# Changing a minibinder against a Rhodobacterales NUDIX hydrolase

The target is a NUDIX hydrolase from Rhodobacterales.

Target sequence: MSLHPIRQVPLSLGTTKKHQPRSQFGAICYRRNKGRVEILLITSRGKGRWILPKGWPIAGSTPARAAAIEAYEEAGVQGRAHPLCLGIYGYKKGDLPCVVALYALEVTEMKRRFPEAGQRKRRWVTPKQAAAMVDSRELGRILERFSPELLPPADRIRLA

Starting binder sequence: NEIFRIIFAELRDYLKSLGSKKLLKRFDKLMDKVRKNDDAFTEEQFEELNDIFYEAIEDYRKQ

Here is the predicted structure of the unmutated complex.
């Protein structure tokens, strides 16, 4: 096996130029249910669009850990965070171009009480259903192709 | 921006470890174009990036 461990460095937040895209980290929260892979989608607070949990970088945290924190805050899930970026998609928040880097979270626990409980709906769906439900074409393509088999072998991952 | 440079360095190292020099060259070529446009991706460039990643994993798993 020639794979090296994937390492993420805790982020030092700097100044972003006015016209450069802003970075966010999102979590592909997944589970296996009766042999089937399912992805957790949540609704956005405003228009109720189906999205993944996501948020801004957190100083002192890795990207994968930042994504896992947002998954807990927005969706009430916890689990094993994987350090590999599985895809990137763009969207606009108003006029601000944003880019979301996606990291897998293997969900081992789902809470009834969590910071944004009651503010968002949560729904477990298949990859194909997820692709049909999200607004971004490129996010849909990423989700449709998602499988735990995309993750590096366990002996090559350092979980954050 | 700094954050994406870190993420893309990690992704590049992962692609390199998968062993496809062809896909690594495609990745580097793509990233040069994105950097010249202030790290802004077009929709086609997002698609190409994600295809490179997907193809590299698929090729590795077939070995």
């Amino acid at each position: 096996m020639s794979l090296h461990p994937i390492r993420q460095v805790p982020l030092s937040l700097g100044t972003t130029k006015k016209h450069q895209p802003r970075s966010q980290f999102g979590a592909i929260c997944y589970r296996r249910n009766k042999g089937r892979v399912e992805i957790l989608l949540i609704t956005s607070r405003g228009k109720g669009r189906w999205i993944l949990p996501k948020g801004w970088p957190i100083a002192g945290s890795t990207p994968a850990r930042a994504a896992a924190i947002e998954a807990y805050e927005e969706a009430g899930v916890q689990g094993r965070a994987h350090p590999l970026c599985l895809g990137i998609y763009g969207y606009k928040k108003g006029d601000l171009p944003c880019v979301v880097a996606l990291y897998a979270l293997e969900v081992t626990e789902m809470k009834r009480r969590f910071p944004e409980a009651g503010q968002r709906k949560r729904r477990w769906v298949t990859p194909k259903q997820a692709a049909a439900m999200v607004d971004s074409r490129e996010l849909g393509r990423i989700l449709e192709r998602f499988s735990p088999e995309l993750l590096p072998p366990a002996d090559r991952i350092r979980l954050a | 921006n700094e954050i994406f440079r870190i993420i893309f360095a990690e992704l590049r190292d992962y692609l390199k470890s998968l062993g496809s020099k062809k896909l690594l060259k495609r990745f580097d070529k793509l990233m040069d174009k994105v950097r010249k446009n202030d790290d802004a991706f077009t929709e086609e460039q997002f698609e190409e990036l994600n295809d490179i990643f997907y193809e590299a994993i698929e090729d590795y798993r077939k070995q």

All structures here are computed rather than measured, as is every verdict on whether a change helps binding, harms it or makes no difference.

## Trial 1: N1L/E2H/D38Q

The binder's Asn1 hydrogen-bonds to the target's Ser23 and Pro21 backbone, Glu2 grazes target Ser12 and Gly14, and Asp38 rests against target His19. With N1L/E2H/D38Q, the binder is predicted to be neither tighter nor weaker, so the starting design remains the parent sequence. None of the new residues holds a steady contact, suggesting that the old contacts contribute little.

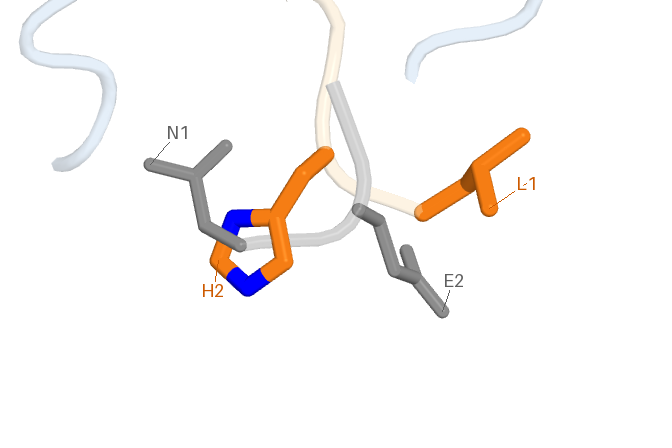
N1L and E2H, with the old binder overlaid on the new model and no target residue near enough to draw; close-ups show old side chains in gray, new ones in orange and target residues in blue. Each close-up shows one of several predicted models, with close polar atoms joined by dashes; the text follows the consensus of the predictions, so the two can differ.

## Trial 2: E10N

Glu10, in the binder's first helix, lies against the target's Gln8 and hydrogen-bonds to it. The E10N variant is predicted to bind about as well as the parent sequence and is not kept. The shorter, uncharged Asn only brushes Gln8, so that hydrogen bond seems dispensable.

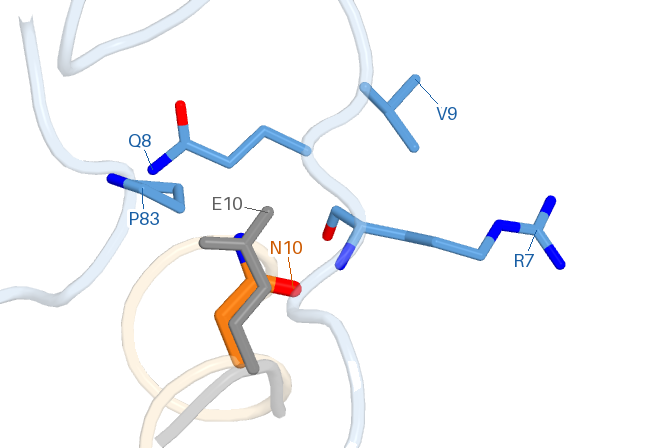
E10N beside target Arg7, Gln8, Val9 and Pro83.

## Trial 3: E2A

The binder's Glu2 only skims target Ser12 and Gly14. The affinity of E2A is estimated to be close to that of the parent sequence, which stays. Ala makes no lasting contact, and there was probably little to lose.

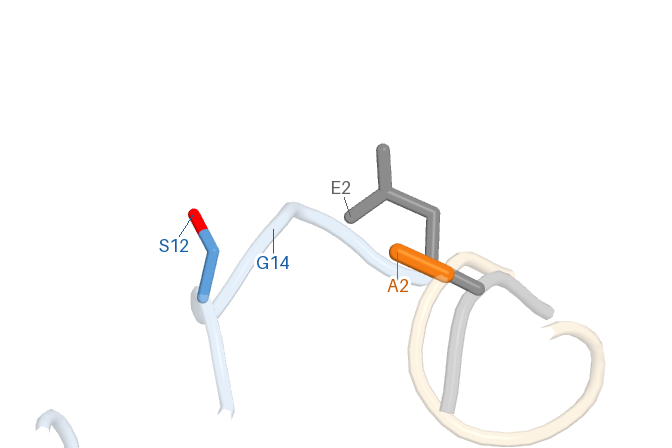
E2A with target Ser12 and Gly14.

## Trial 4: E10Q

This change again replaces binder Glu10, the partner of target Gln8. Introducing E10Q increases predicted affinity, and the variant becomes the parent sequence. Gln10 lightly touches target Ile6, while binder Phe53 gains contact with target Ile88. Asn also removed the charge, without benefit, so a neutral amide may need Gln's extra reach here, though the contacts do not settle this.

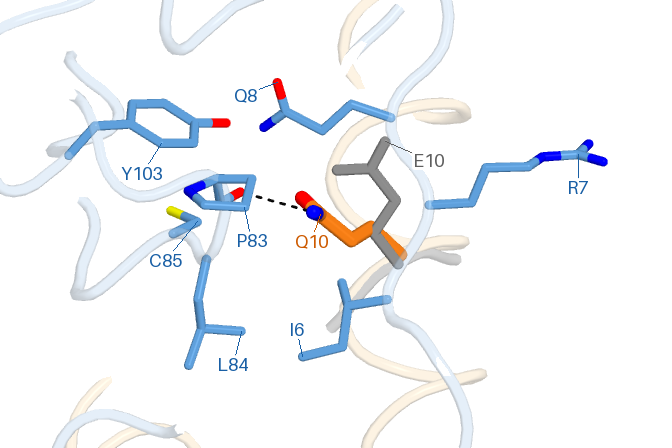
E10Q among target Ile6, Gln8, Pro83, Leu84 and Cys85.

## Trial 5: E2L/Y14L

Binder Glu2 now has no steady partner, while Tyr14 rests on target Leu84 and Pro152. E2L/Y14L is predicted to strengthen binding, and both changes enter the parent sequence. Leu2 grazes target Leu11, and Leu14 grazes Leu84. Elsewhere, binder Ile3 trades target Pro57 for Ala101, Tyr54 reaches target Leu150, and Glu47 forms a salt bridge with target Arg141. The gain may come from the helices settling differently, but neither change can be credited alone.

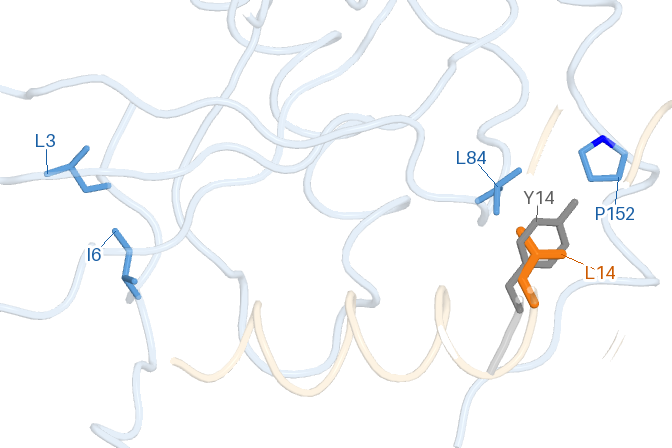
Y14L with target Leu3, Ile6, Leu84 and Pro152.

## Trial 6: E47Y/N50Q

In the binder's third helix, Glu47 pairs with target Arg141 but sits near the like-charged Glu138. Binder Asn50 touches target Ile142 and hydrogen-bonds with the Ile88 backbone and with Arg145. With E47Y/N50Q, the modelled binder becomes weaker, and the pair is dropped. Tyr47 lies against Glu138 and Arg141, while Gln50 keeps Ile142 but bonds to the Glu138 backbone instead. The larger side chains may fit poorly against this target helix, although either could be responsible.

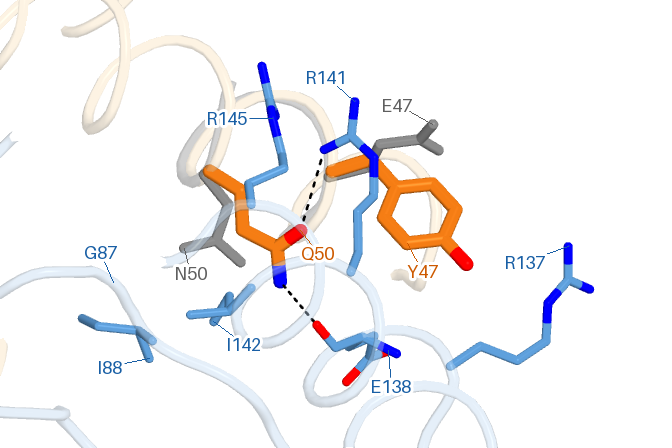
E47Y and N50Q near target Ile88, Glu138, Arg141, Ile142 and Arg145.

## Trial 7: L2H/I3T/Y60V

Binder Leu2 brushes target Leu11, and Ile3 nestles against target Ser23, Val99 and Ala101. Binder Tyr60 rests on target Pro152 and Arg156, hydrogen-bonding to the latter. L2H/I3T/Y60V is predicted to be a weaker binder than the parent sequence and is discarded. His2 has no steady partner, Thr3 shifts toward target Leu11, Phe25 and Pro57, and Val60 keeps only Pro152. A polar hydroxyl in a largely hydrophobic patch and the lost Arg156 bond are both plausible costs.

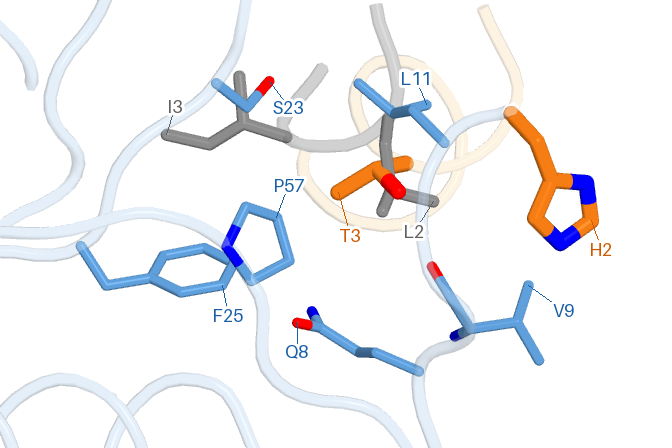
I3T and L2H near target Leu11, Ser23, Phe25 and Pro57, with the old binder overlaid on the new model.

## Trial 8: Y54F

The binder's Tyr54 lies against target Arg145 and Leu150. Estimated affinity for Y54F is near that of the parent sequence, which stands. Phe keeps both contacts, suggesting that the ring does the work and the hydroxyl adds little.

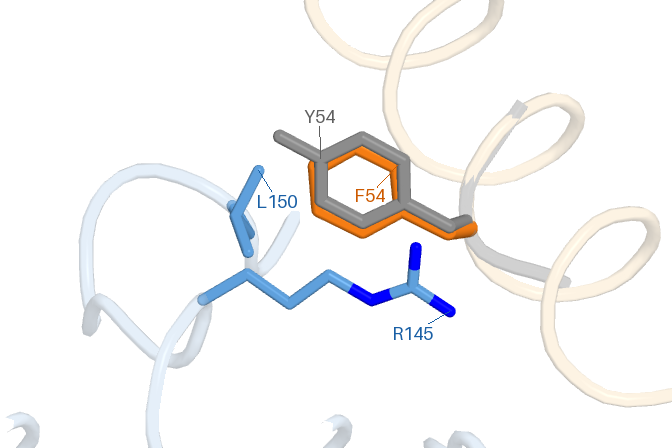
Y54F against target Arg145 and Leu150.

## Trial 9: L49K/D51Y/E58Q

Binder Leu49 covers target Ile88, Asp51 forms salt bridges with target Arg141 and Arg145, and Glu58 touches target Leu150. Introducing L49K/D51Y/E58Q sharply decreases predicted affinity, and the changes are dropped. The variant cannot be placed reliably on the target, so its contacts are unknown. Putting a charge against hydrophobic Ile88 and removing the acid that faces the arginines could each be costly.

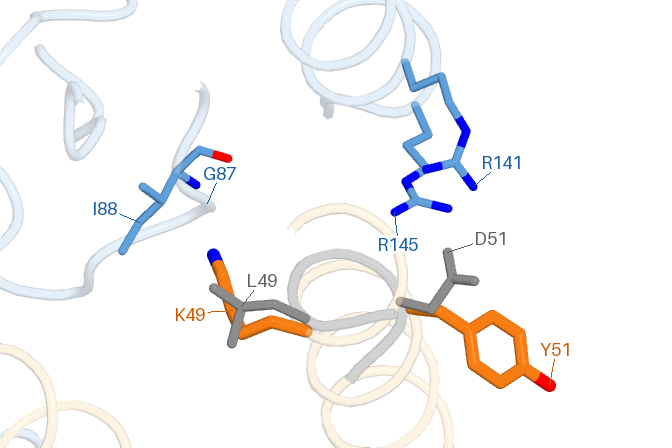
L49K and D51Y overlaid on the earlier complex, near target Gly87, Ile88, Arg141 and Arg145.

## Trial 10: F8H/D51E/E58R

Binder Phe8 touches target Ile88, Asp51 pairs with target Arg141 and Arg145, and Glu58 meets target Leu150. F8H/D51E/E58R is predicted to leave binding essentially unchanged and is not adopted. His8 loses Ile88 and Arg58 only skims Leu150, but Glu51 still pairs with Arg145. Keeping an acid there may help explain the contrast with the previous trial, although Leu49 is also intact.

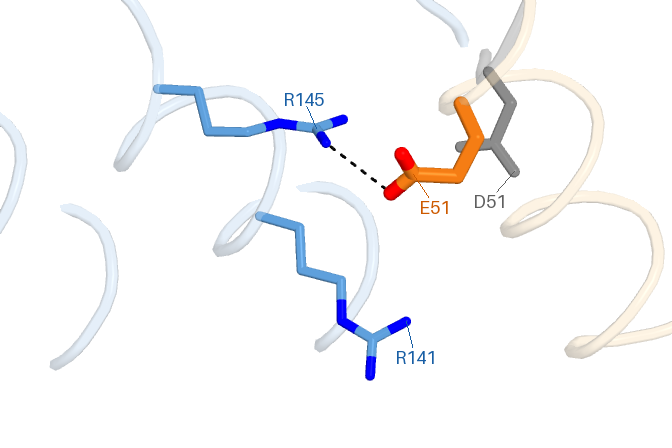
D51E with target Arg141 and Arg145.

## Trial 11: I3V/I7V/E47K

Binder Ile3 contacts target Ser23, Val99 and Ala101, and Ile7 contacts target Pro63 and Cys85. Binder Glu47 sits between an attracting Arg141 and a repelling Glu138 on the target. With I3V/I7V/E47K, the binder is expected to be tighter, and all three changes join the parent sequence.

Val3 keeps Ser23 and Val99 and adds a backbone hydrogen bond with Ser23, while Val7 stays on Cys85. Lys47 lies along Arg141, which loses its salt bridges to binder positions 47 and 51, while binder Glu43 gains one to target Arg137. Smaller hydrophobic residues may seat the first helix better, and Lys removes the repulsion with Glu138, but these effects are not separated.

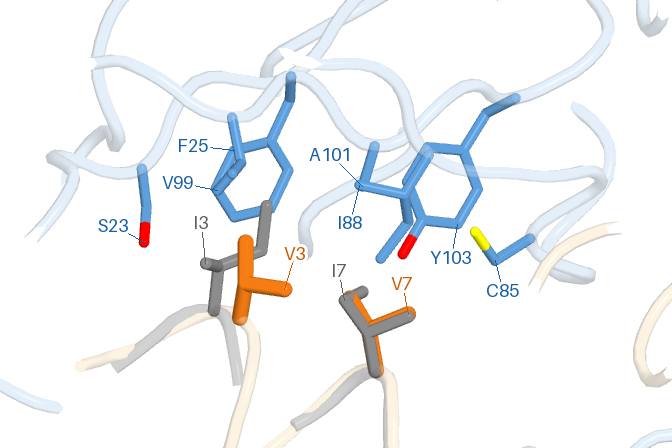
I3V and I7V among target Ser23, Phe25, Cys85, Ile88 and Val99.

## Trial 12: A40H/Y54F/R61K

Ala40, in a binder loop, grazes target Pro21. Binder Tyr54 touches target Arg145 and Leu150, and Arg61 also meets Leu150. A40H/Y54F/R61K is predicted to match the parent sequence and is set aside. His40 reaches target Pro21, Pro97 and the His19 backbone, Phe54 keeps its partners, and Lys61 hydrogen-bonds to the target's Glu149 backbone. New bonds at an interface's edge may barely repay the water they displace.

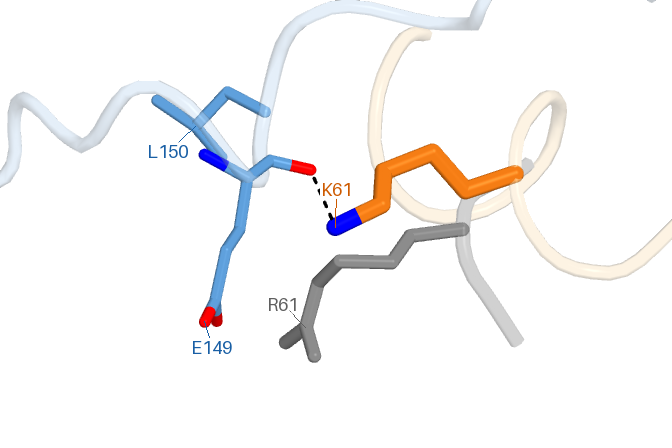
R61K beside target Glu149 and Leu150.

## Trial 13: Y54F

Binder Tyr54 still lies on target Arg145 and Leu150 in the current parent sequence. The estimated affinity of Y54F is again about the same, so Tyr stays. Phe makes the same contacts, reinforcing the view that the hydroxyl is optional.

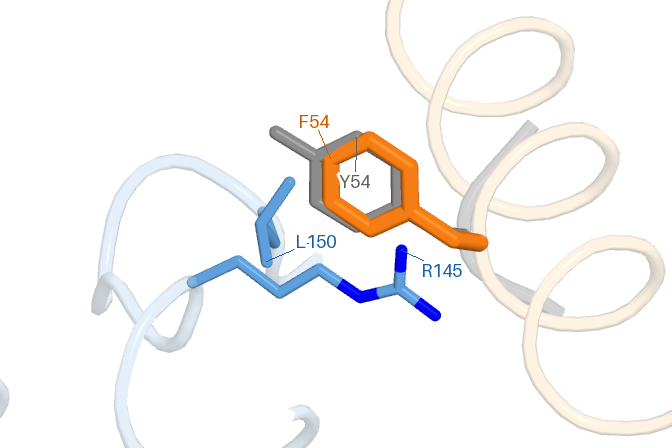
Y54F with target Arg145 and Leu150.

## Trial 14: A40H/R61K

Binder Ala40 skims target Pro21, and Arg61 rests on target Leu150. Introducing A40H/R61K leaves predicted affinity about level, and neither change is kept. The hydrogen bonds to the target's His19 and Glu149 backbones reappear, so Y54F was apparently not masking a benefit in trial 12.

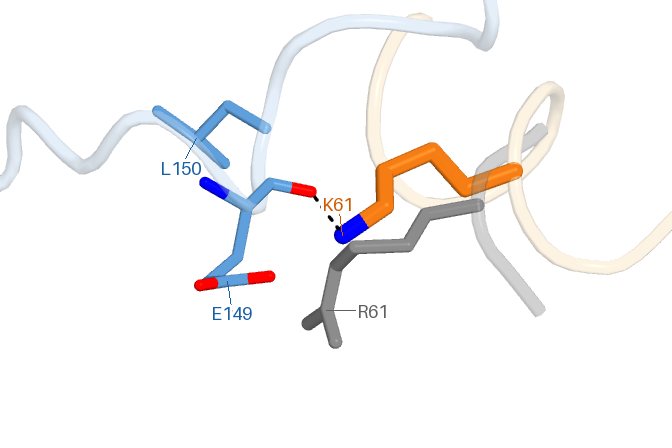
R61K with target Glu149 and Leu150.

## Trial 15: N1M/F8R/R61K

Binder Asn1 hydrogen-bonds to target Pro21 and Ser23, Phe8 touches target Ile88, and Arg61 touches target Leu150. N1M/F8R/R61K is predicted to have little effect on binding, and the parent sequence stands. Met1 lies against target Pro21 and Val99, Arg8 finds no steady partner, and Lys61 again bonds to the target's Glu149 backbone. As in trial 10, the ring at binder position 8 appears replaceable.

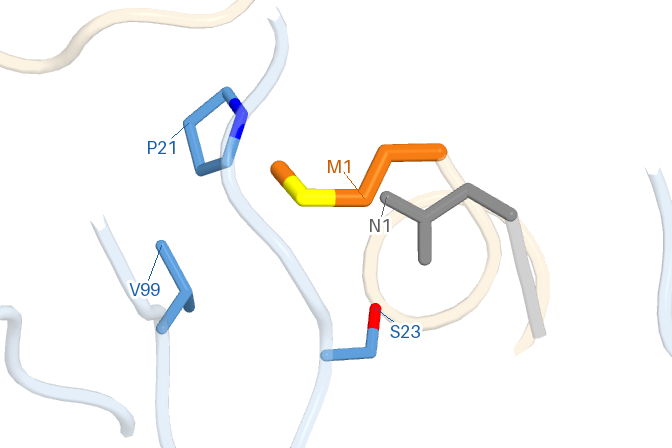
N1M near target Pro21, Ser23 and Val99.

## Trial 16: D13V

Asp13, in the binder's first helix, has no lasting contact with the target. With D13V, the modelled binder is neither tighter nor weaker, and Asp stays. Val makes no steady contact either, so the position probably lies outside the working interface.

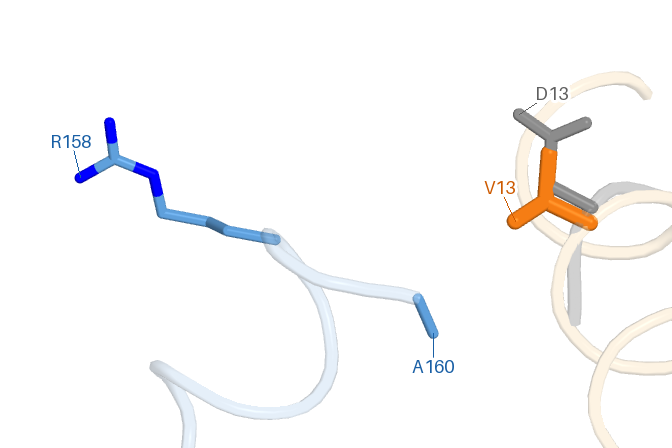
D13V with target Arg158 and Ala160.

## Trial 17: N50T/F53I

Binder Asn50 engages the target's Ile88 backbone, Ile142 and Arg145, while Phe53 lies along the target strand from Cys85 to Ile88. N50T/F53I is predicted to bind as well as the parent sequence and is not adopted. Thr50 hydrogen-bonds to target Glu138, Ile53 keeps only target Leu86, and binder Phe4 picks up Ile88. Such rearrangements may offset the losses. Asn50's bond to Ile88 seems optional, so its loss alone is unlikely to explain trial 6.

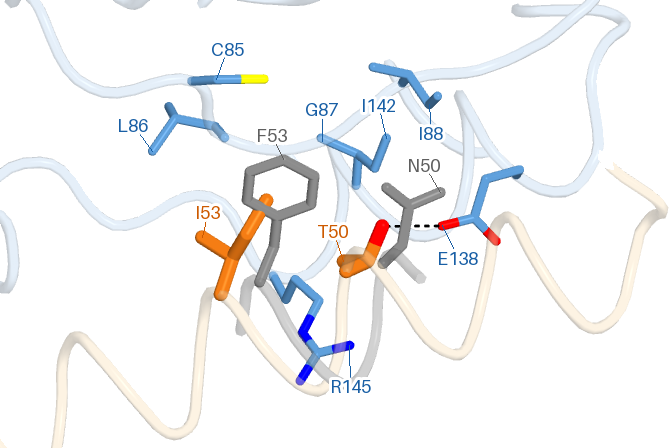
N50T and F53I near target Leu86, Ile88, Glu138 and Ile142.

## Trial 18: E43D/Y54F

Binder Glu43 forms a salt bridge with target Arg137, and Tyr54 rests on target Arg145 and Leu150. The estimated affinity of E43D/Y54F is similar to that of the parent sequence, which is retained. Phe54 keeps its contacts, but the shorter Asp43 loses Arg137 and only brushes target Glu138. Since Y54F alone was neutral, that salt bridge probably adds little.

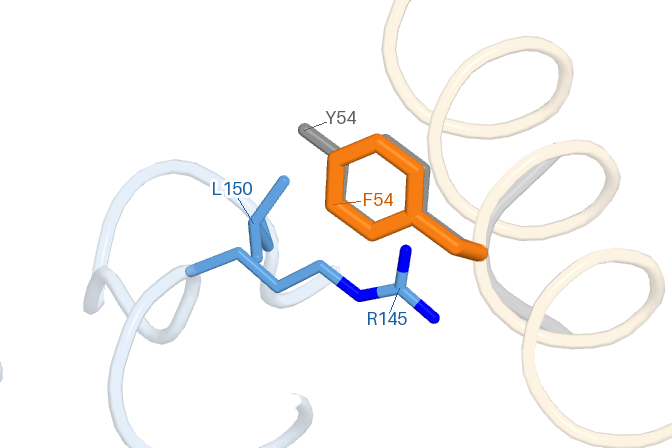
Y54F beside target Arg145 and Leu150.

## The resulting design

The best design comes from trial 11 and carries E2L/I3V/I7V/E10Q/Y14L/E47K. It is predicted to bind far better than the starting binder, with a confidently modelled interface.

Final binder sequence: NLVFRIVFAQLRDLLKSLGSKKLLKRFDKLMDKVRKNDDAFTEEQFKELNDIFYEAIEDYRKQ

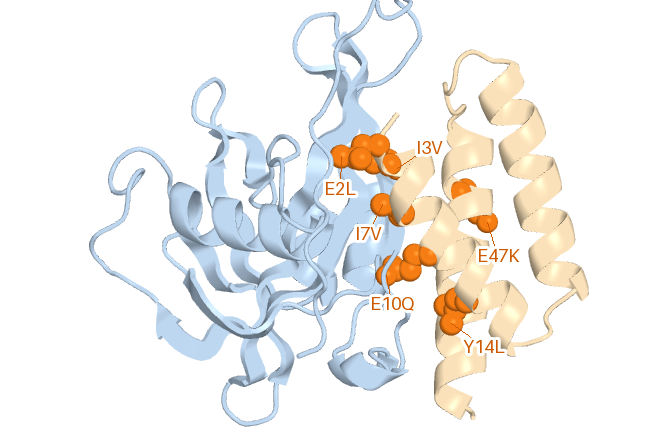
The final complex, with the target in pale blue, the binder in pale orange and side chains that differ from the start as orange spheres.

## What this target wants from a binder

The predictions favor hydrophobic cover for the target's strands. Binder Phe46, never varied, spans target Ile88 to Gly90 and Val99, with Leu49 and Phe53 beside it. Further along, Tyr54 and Ile57 meet target Leu150, and Tyr60 reaches Pro152 and Arg156. Either Tyr or Phe serves at position 54.

In the binder's first helix, the models favor Val at 3 and 7 and Leu at 2 and 14, each adopted only in combination. Gln10 is the only change predicted to help on its own, and in the final model it hydrogen-bonds to the target's Pro83 and Cys85 backbones.

Facing the target's charged helix, the predictions favor an acid at binder position 51 for Arg145, a compact polar residue at 50, and Lys at 47. Binder positions 1, 8, 13, 40, 43 and 61 look tolerant, and added contacts at the edges bring no predicted gain.

The combinations to avoid put Lys at 49 with Tyr at 51, Tyr at 47 with Gln at 50, or Thr at 3 with Val at 60. Each occurs in a variant predicted to bind less well, though no single change is isolated as the cause.